The starting design was a 93-residue, largely helical minibinder, and the modelling could not settle on how it sat against its target, a hydrogenase maturation factor. All structures and binding effects described here were computed from modelled interfaces, not measured.

Target sequence: MLKRFTYRGYDVEIEATEREGDTLGPRVLVGMSIVRTRDGEVLFLEAPIRMLPAGKTITRELAIEYRRDEARRRIDNSLS

Starting design: VDDADYFGRWFLRQVRRRARSRRGASLQDLMAEVIAEMPDPLAKEYARALLGASPEEAELIQEVYFRYPRGRLRRRGIIEEAARRLRELARRR

Predicted starting complex, target first:
């Protein structure tokens, strides 16, 4: 599942995938990029990594929500 | 099955994006620059390890990175865990 959006002059891409679970629970991998639209300068890159929120079942949709919130925070902080 | 494939596709998208602004840069230079931009030390180690790996080494590195606990990998490193796994397999022969 790939989500793309713009926020305050940055392009955000979030890619989430679900895999067969294991003893640690569901395997959801999430990668993200945040780049400035005008010149492509990278604000943040996070390579695909397994997301393991404590005590909660994680889905692709929930992982994307968490990363979207993180992306907005990073962009807001960078502009403050 | 394809965790490594997802990582690889994501990585190549970052390389292609960077290539648009770095005319004339080698593929090796572009890959090194993308790795440098990644904040996670384990992801950096993984990407660097794959660049020099044989097919057998690559399988072990991929298994270690995607299946082993992150705390274990932070303490010992991906290369060391893959090497230990390779030695174990060699003893079975």
């Amino acid at each position: 599942m790939l989500k793309r959006f713009t926020y305050r002059g940055y392009d955000v891409e979030i890619e989430a995938t679900e895999r067969e679970g294991d003893t640690l629970g569901p395997r959801v991998l999430v990668g993200m990029s945040i780049v400035r639209t005008r010149d492509g300068e990278v604000l943040f890159l996070e390579a695909p990594i397994r997301m393991l929120p404590a005590g909660k079942t994680i889905t692709r949709e929930l992982a994307i929500e968490y990363r979207r919130d993180e992306a907005r925070r990073r962009i807001d902080n960078s502009l403050s | 099955v394809d965790d490594a494939d997802y990582f690889g596709r994501w990585f190549l998208r970052q390389v292609r994006r960077r290539a648009r602004s770095r005319r004339g840069a080698s593929l090796q230079d572009l890959m090194a620059e993308v790795i440098a931009e990644m904040p996670d030390p384990l992801a950096k180690e993984y990407a660097r390890a794959l660049l020099g790996a044989s097919p057998e080494e690559a399988e072990l590195i991929q298994e270690v990175y995607f299946r082993y606990p992150r705390g274990r990998l932070r303490r010992r490193g991906i290369i060391e865990e893959a090497a230990r796994r390779l030695r174990e397999l060699a003893r079975r022969r």

## Candidate 1: Gly71Arg

Gly71 lay in the binder's fifth helix and, without a settled pose, had no assignable contacts. Introduced into the starting design, Gly71Arg produced a predicted loss in binding. The variant could not be placed reliably either, so no contact explained the loss. The starting sequence remained the working design.

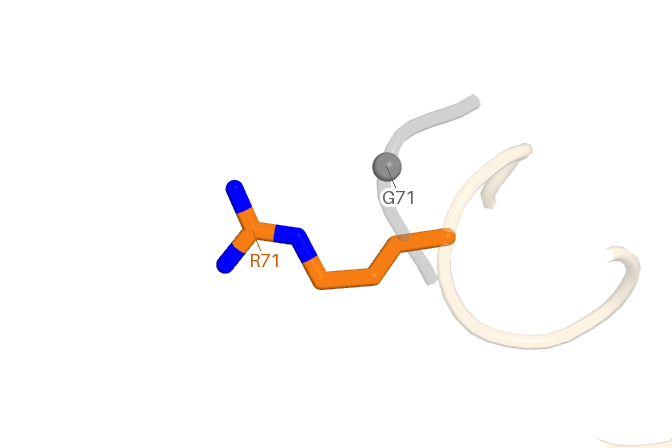
Gly71Arg, with the old side chain in gray and the new in orange; target residues, blue in the close-ups, are here too distant to be drawn. Only one of the repeated predictions is pictured each time, with dashes for its possible hydrogen bonds; the text goes by what most predictions agree on, which may be fewer bonds.

## Candidate 2: Pro39Trp

Pro39Trp changed a binder loop residue that likewise had no defined partner. Predicted binding improved greatly after the mutation, and this became the working design.

The binder now took a definite position, with Trp39 against target Phe44 and its backbone hydrogen-bonded to that of target Leu45. Proline lacks a backbone NH, so replacing it may have allowed pairing with the target strand while also supplying a broad aromatic face for the phenylalanine.

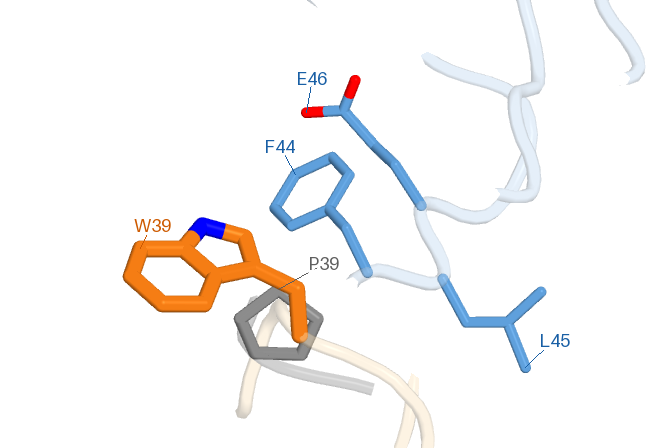
Pro39Trp beside target Phe44, Leu45 and Glu46.

## Candidate 3: Trp10Val

Trp10, in the binder's first helix, lay across target Leu45, Glu46, Ala47 and Pro48, where a strand runs into a loop. Once Trp10Val was introduced, the design became a much weaker binder in the prediction and was set aside. It no longer had a reliable pose. Valine was probably too short to span those four residues, and its β-branched shape is also less suited to a helix.

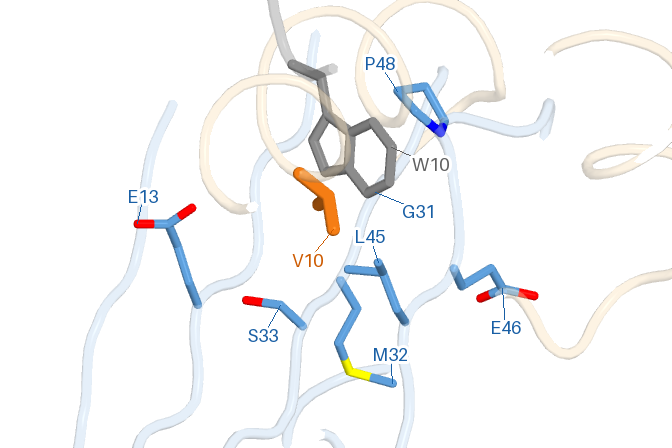
Trp10Val, overlaid on the working design's pose, among target residues including Leu45, Glu46 and Pro48.

## Candidate 4: Asp40Ala

Asp40Ala removed a carboxylate from the binder's loop, at a position that only grazed target Ile49. The complex was predicted to form far less readily, so Asp40 stayed. The variant had no dependable placement, which so faint a contact did not explain. The aspartate may have helped shape the loop presenting Trp39, since aspartates often stabilize turns and the starts of helices.

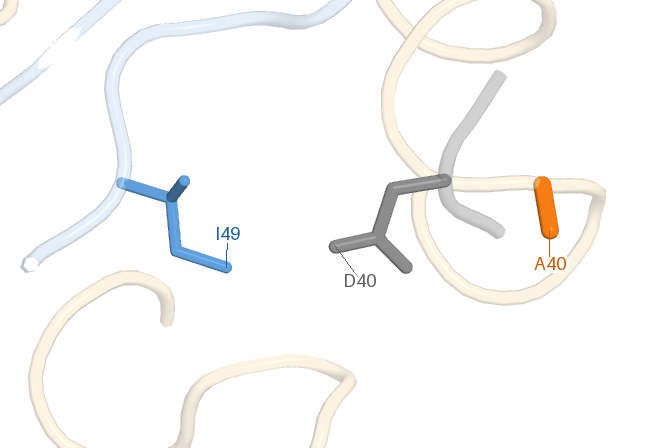
Asp40Ala, overlaid on the working design's pose, near target Ile49.

## Candidate 5: Arg70Glu

Arg70, in the binder's fifth helix, also just brushed target Ile49. Reversing its charge with Arg70Glu produced a loss in computed binding, and arginine was retained.

Glu70 made no consistent target contact, and a backbone hydrogen bond between binder Asp2 and target Arg19 disappeared. That change elsewhere suggested a small shift in how the binder was seated.

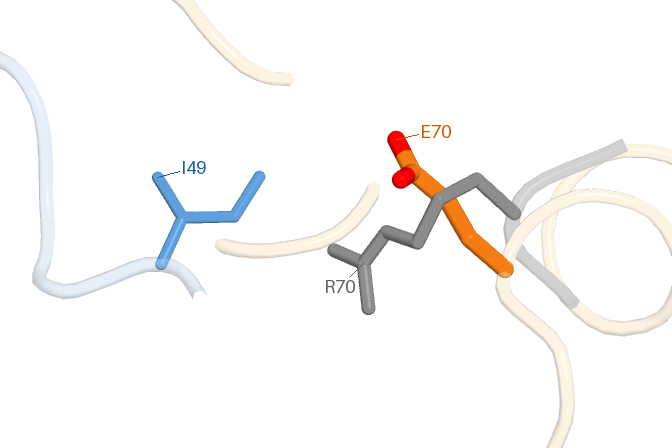
Arg70Glu with target Ile49.

## Candidate 6: Trp10Met

Trp10Met put a flexible hydrophobic chain in place of the binder ring covering target Leu45 through Pro48. Predicted binding was sharply reduced, and the working design stood. No convincing bound arrangement emerged. Methionine is longer than valine and comfortable in helices, so the result pointed to a need for the broad, rigid indole itself.

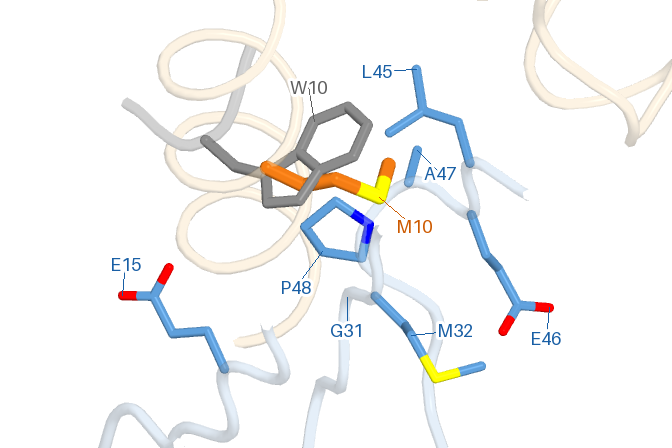
Trp10Met, overlaid on the working design's pose, with target Glu15, Gly31, Met32 and Leu45 through Pro48.

## Candidate 7: Phe7Trp

Phe7 sat one helical turn from Trp10 in the binder and rested on target Ala47 and Pro48. With Phe7Trp, the design became a tighter binder in the model, and the mutation was carried forward alongside Pro39Trp.

Trp7 touched the same two residues. Its larger ring probably covered them more fully, and proline rings tend to stack well against tryptophan.

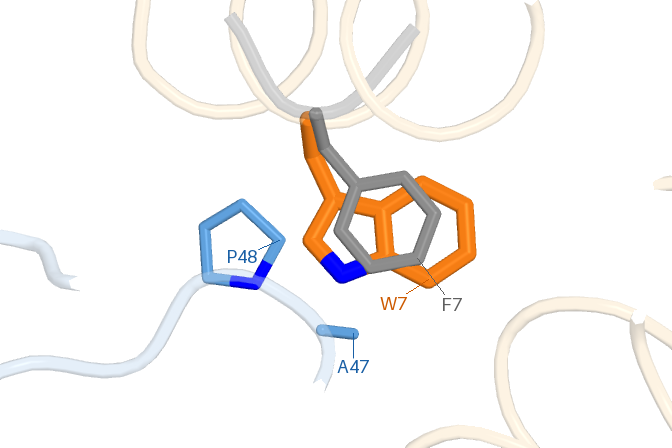
Phe7Trp against target Ala47 and Pro48.

## Candidate 8: Tyr65Phe

Tyr65Phe removed the hydroxyl from a residue in the binder's fourth helix that made glancing contact with target Pro48. The complex was expected to form less readily, and tyrosine was kept. Phe65 had no persistent contact with the target. The hydroxyl may have provided a little reach or steadied the binder's fold, but the contacts were too sparse to say which.

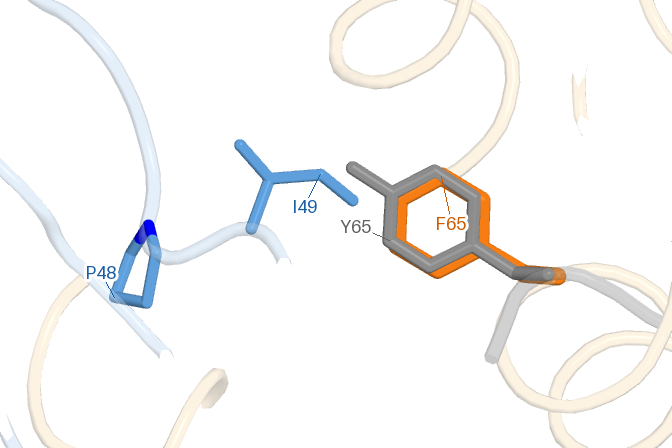
Tyr65Phe near target Pro48 and Ile49.

## Candidate 9: Trp7Tyr

Trp7Tyr placed a smaller aromatic ring where the binder met target Ala47 and Pro48. In the working design, it produced a predicted loss in binding and was not adopted.

Tyr7 kept Ala47 but lost Pro48, and binder Arg70 ceased to rest on target Ile49. With both phenylalanine and tyrosine ranking below tryptophan, the fused double ring appeared to fit this target loop better than a single ring.

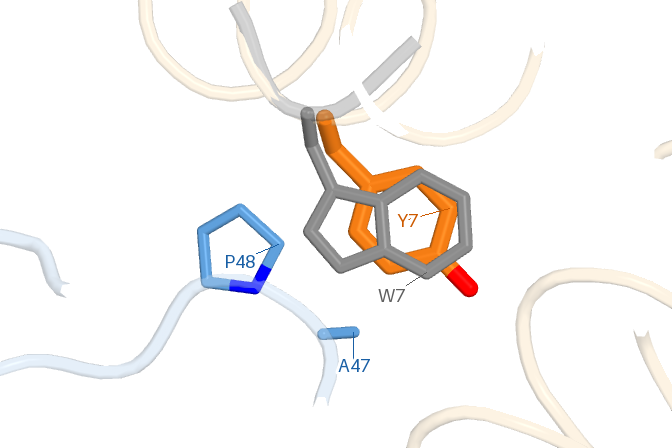
Trp7Tyr against target Ala47 and Pro48.

## Candidate 10: Arg70Tyr

Arg70Tyr exchanged the binder's fifth-helix arginine, by now resting against target Ile49, for an uncharged aromatic residue. Computed binding fell steeply, so Arg70 was kept.

Tyr70 still lay against Ile49, leaving the loss unexplained by contacts. Since glutamate had also done worse here, arginine's positive charge or its role within the binder may have mattered more than touching Ile49.

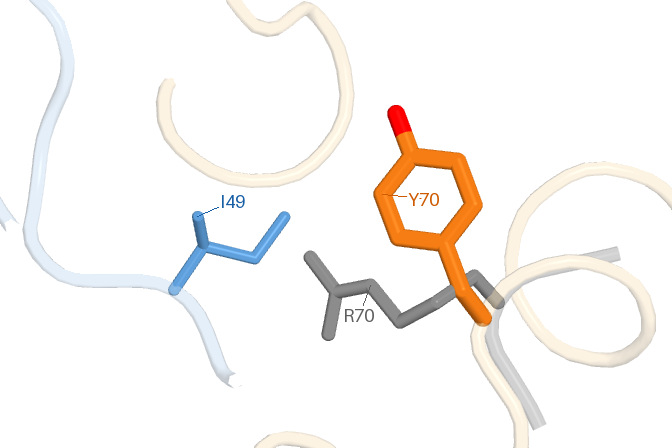
Arg70Tyr with target Ile49.

## Candidate 11: Trp10Ile

Trp10Ile placed a branched aliphatic side chain at the binder position spanning target Leu45 through Pro48. The design became a far weaker predicted binder and was dropped. As with valine and methionine, the pose became uncertain, suggesting that hydrophobicity alone could not replace tryptophan's flat surface.

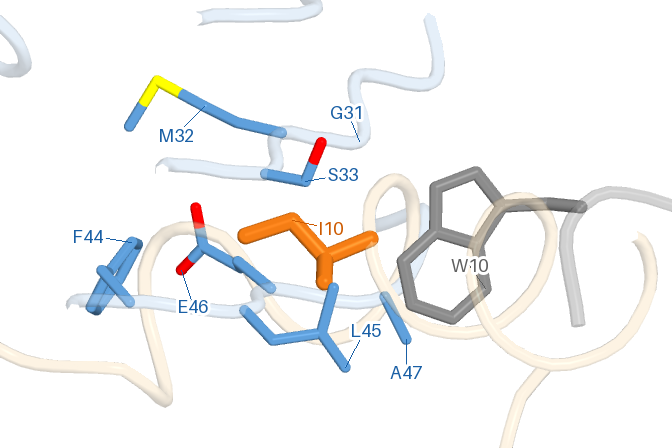
Trp10Ile, overlaid on the working design's pose, with target Gly31 through Ser33 and Phe44 through Ala47.

## Candidate 12: Trp39Ile

Binder Trp39 leaned on target Phe44 and shared a backbone hydrogen bond with target Leu45. With Trp39Ile, the complex was predicted to form much less readily, and tryptophan stayed.

The variant could not be positioned with confidence. Isoleucine has the backbone NH that proline lacks, so the earlier gain at this position probably depended on the tryptophan side chain and not simply on removing proline.

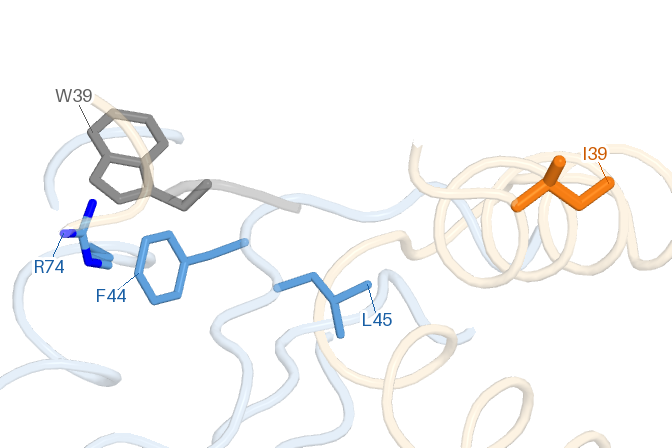
Trp39Ile, overlaid on the working design's pose, with target Phe44, Leu45 and Arg74.

## Candidate 13: Tyr6Val

Tyr6, in the binder's first helix, lay against target Glu15 and Thr17 and hydrogen-bonded to the glutamate. Introducing Tyr6Val produced a gain in predicted binding, and it joined Pro39Trp and Phe7Trp in the working design.

Val6 kept Thr17 and also met target Arg19, Leu29 and Pro48. The hydrogen bond to Glu15 was gone, as was the backbone hydrogen bond between binder Asp2 and target Arg19. A compact nonpolar side chain may have let the helix nestle into this patch well enough to outweigh both.

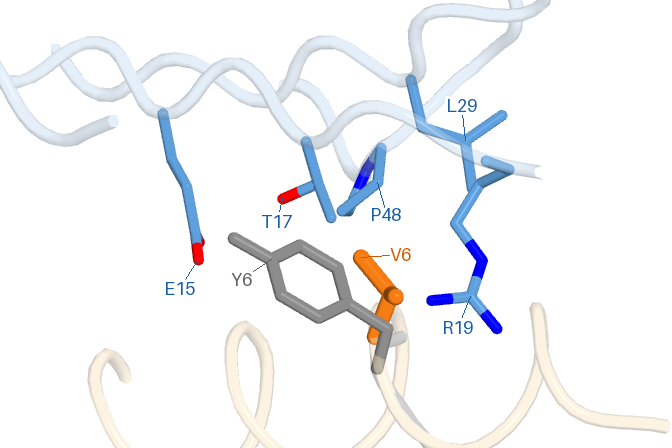
Tyr6Val among target Glu15, Thr17, Arg19, Leu29 and Pro48.

## Candidate 14: Trp39Ile with Val6 present

Trp39Ile was applied to the updated working design, where binder Trp39 still engaged target Phe44 and Leu45. Modelled binding was greatly reduced, and the mutation was rejected.

This time the pose held, and Ile39 preserved both the Phe44 contact and the backbone bond to Leu45, although binder Trp7 lost target Pro48. Isoleucine probably offered Phe44 a poorer surface than the indole had, and may have altered how the first helix sat.

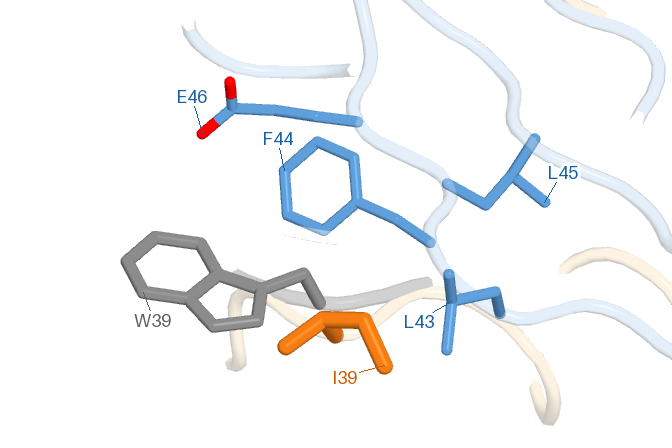
Trp39Ile beside target Leu43, Phe44, Leu45 and Glu46.

## Candidate 15: Asp2Tyr

Asp2, at the start of the binder's first helix, lay against target Arg19 and formed a salt bridge with it. Once Asp2Tyr was introduced, the design became a much weaker binder by computation, so aspartate was retained.

Tyr2 lay on target Pro48 and Ile49 instead, while binder Trp7 lost its contact with Pro48. The mutation probably cost twice, removing a charge pair and disturbing a useful aromatic contact.

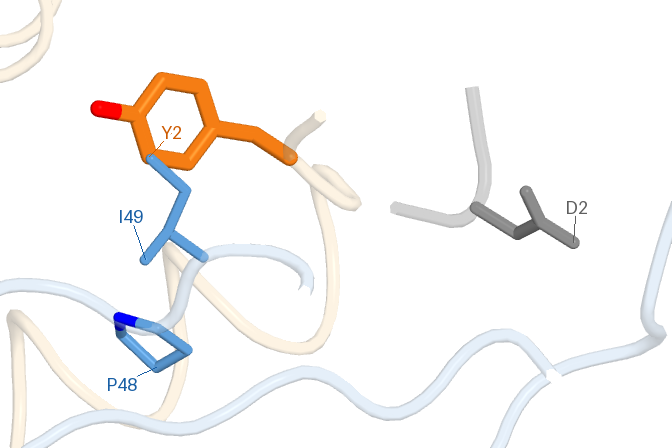
Asp2Tyr with target Pro48 and Ile49, the earlier binder overlaid on the variant's pose.

## Candidate 16: Gln14Ile

Gln14Ile made a polar residue in the binder's first helix hydrophobic where it touched target Leu45. The complex was predicted to form about as readily as before, and the working design kept Gln14.

Ile14 still touched Leu45. Nearby, binder Arg17 gained a salt bridge with target Glu13 and a hydrogen bond to target Ser33, but left target Val35. These changes may have offset one another, particularly as exposed polar pairs must compete with water.

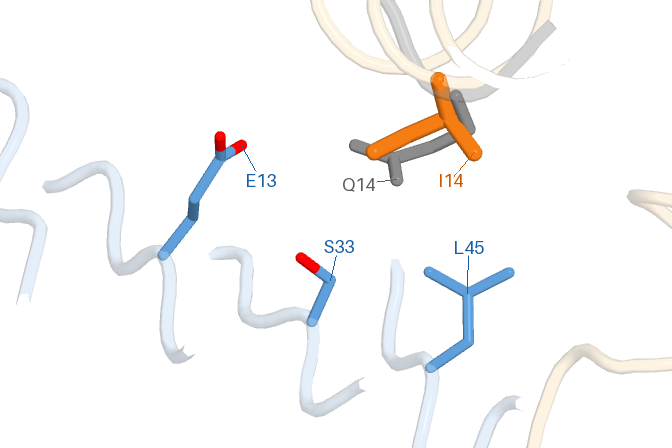
Gln14Ile with target Glu13, Ser33 and Leu45.

## Candidate 17: Trp10Ile with Val6 present

Binder Trp10 still covered target Leu45 through Pro48 in the working design. Introduced there, Trp10Ile produced a large predicted loss in binding and was discarded. The binder again lacked a trustworthy pose, so the contacts made by Val6 apparently could not compensate for the missing indole.

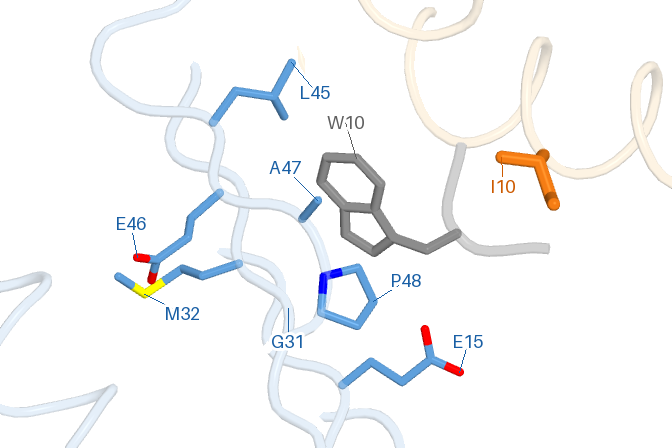
Trp10Ile, overlaid on the working design's pose, with target Glu15, Gly31, Met32 and Leu45 through Pro48.

## The resulting design and the target's preferences

The best design was candidate 13, which carried Tyr6Val, Phe7Trp and Pro39Trp. It had a confidently modelled interface and was predicted to bind far better than the start.

Final design: VDDADVWGRWFLRQVRRRARSRRGASLQDLMAEVIAEMWDPLAKEYARALLGASPEEAELIQEVYFRYPRGRLRRRGIIEEAARRLRELARRR

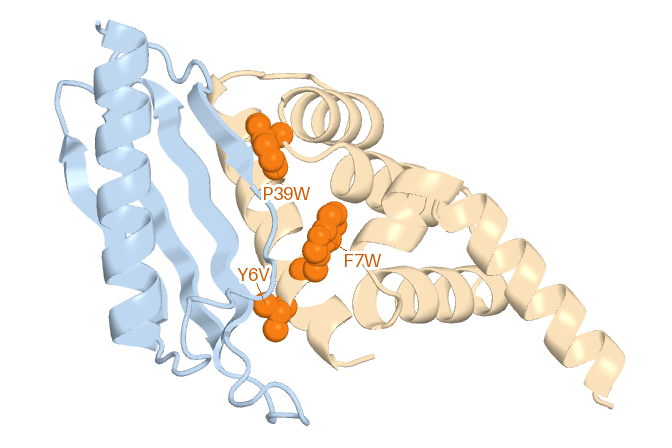
The final complex, with the target in pale blue, the binder in pale orange and the side chains from Tyr6Val, Phe7Trp and Pro39Trp as orange spheres.

The predictions favored three binder tryptophans along the target stretch from Phe44 to Pro48. Trp39 met Phe44 while pairing its backbone with Leu45, Trp10 spanned Leu45 through Pro48, and Trp7 covered Ala47 and Pro48. Every alternative tried at these positions ranked lower, by a wide margin at 10 and 39. At binder position 6, however, compact valine was preferred to tyrosine, and position 14 accepted glutamine or isoleucine about equally.

Charged residues bordered this core. Binder Asp2 paired with target Arg19, and binder Asp3 with target Arg19 and Arg27. Binder Arg13 paired with target Glu13 and Glu15, although it also lay near the like-charged target Arg4. Binder Arg17, Glu37 and Met38 added contacts with target Val35, Val42 and Leu45, respectively. Of these bordering positions, only Asp2 was mutated, so the importance of the others rested on the modelled structure alone.

Overall, the predictions favored tryptophan at binder positions 7, 10 and 39, a small nonpolar side chain at 6 and an acidic one at 2. They argued against shrinking the tryptophans, putting tyrosine at position 2, or treating binder Asp40, Tyr65 and Arg70 as free to change because they made so little contact with the target.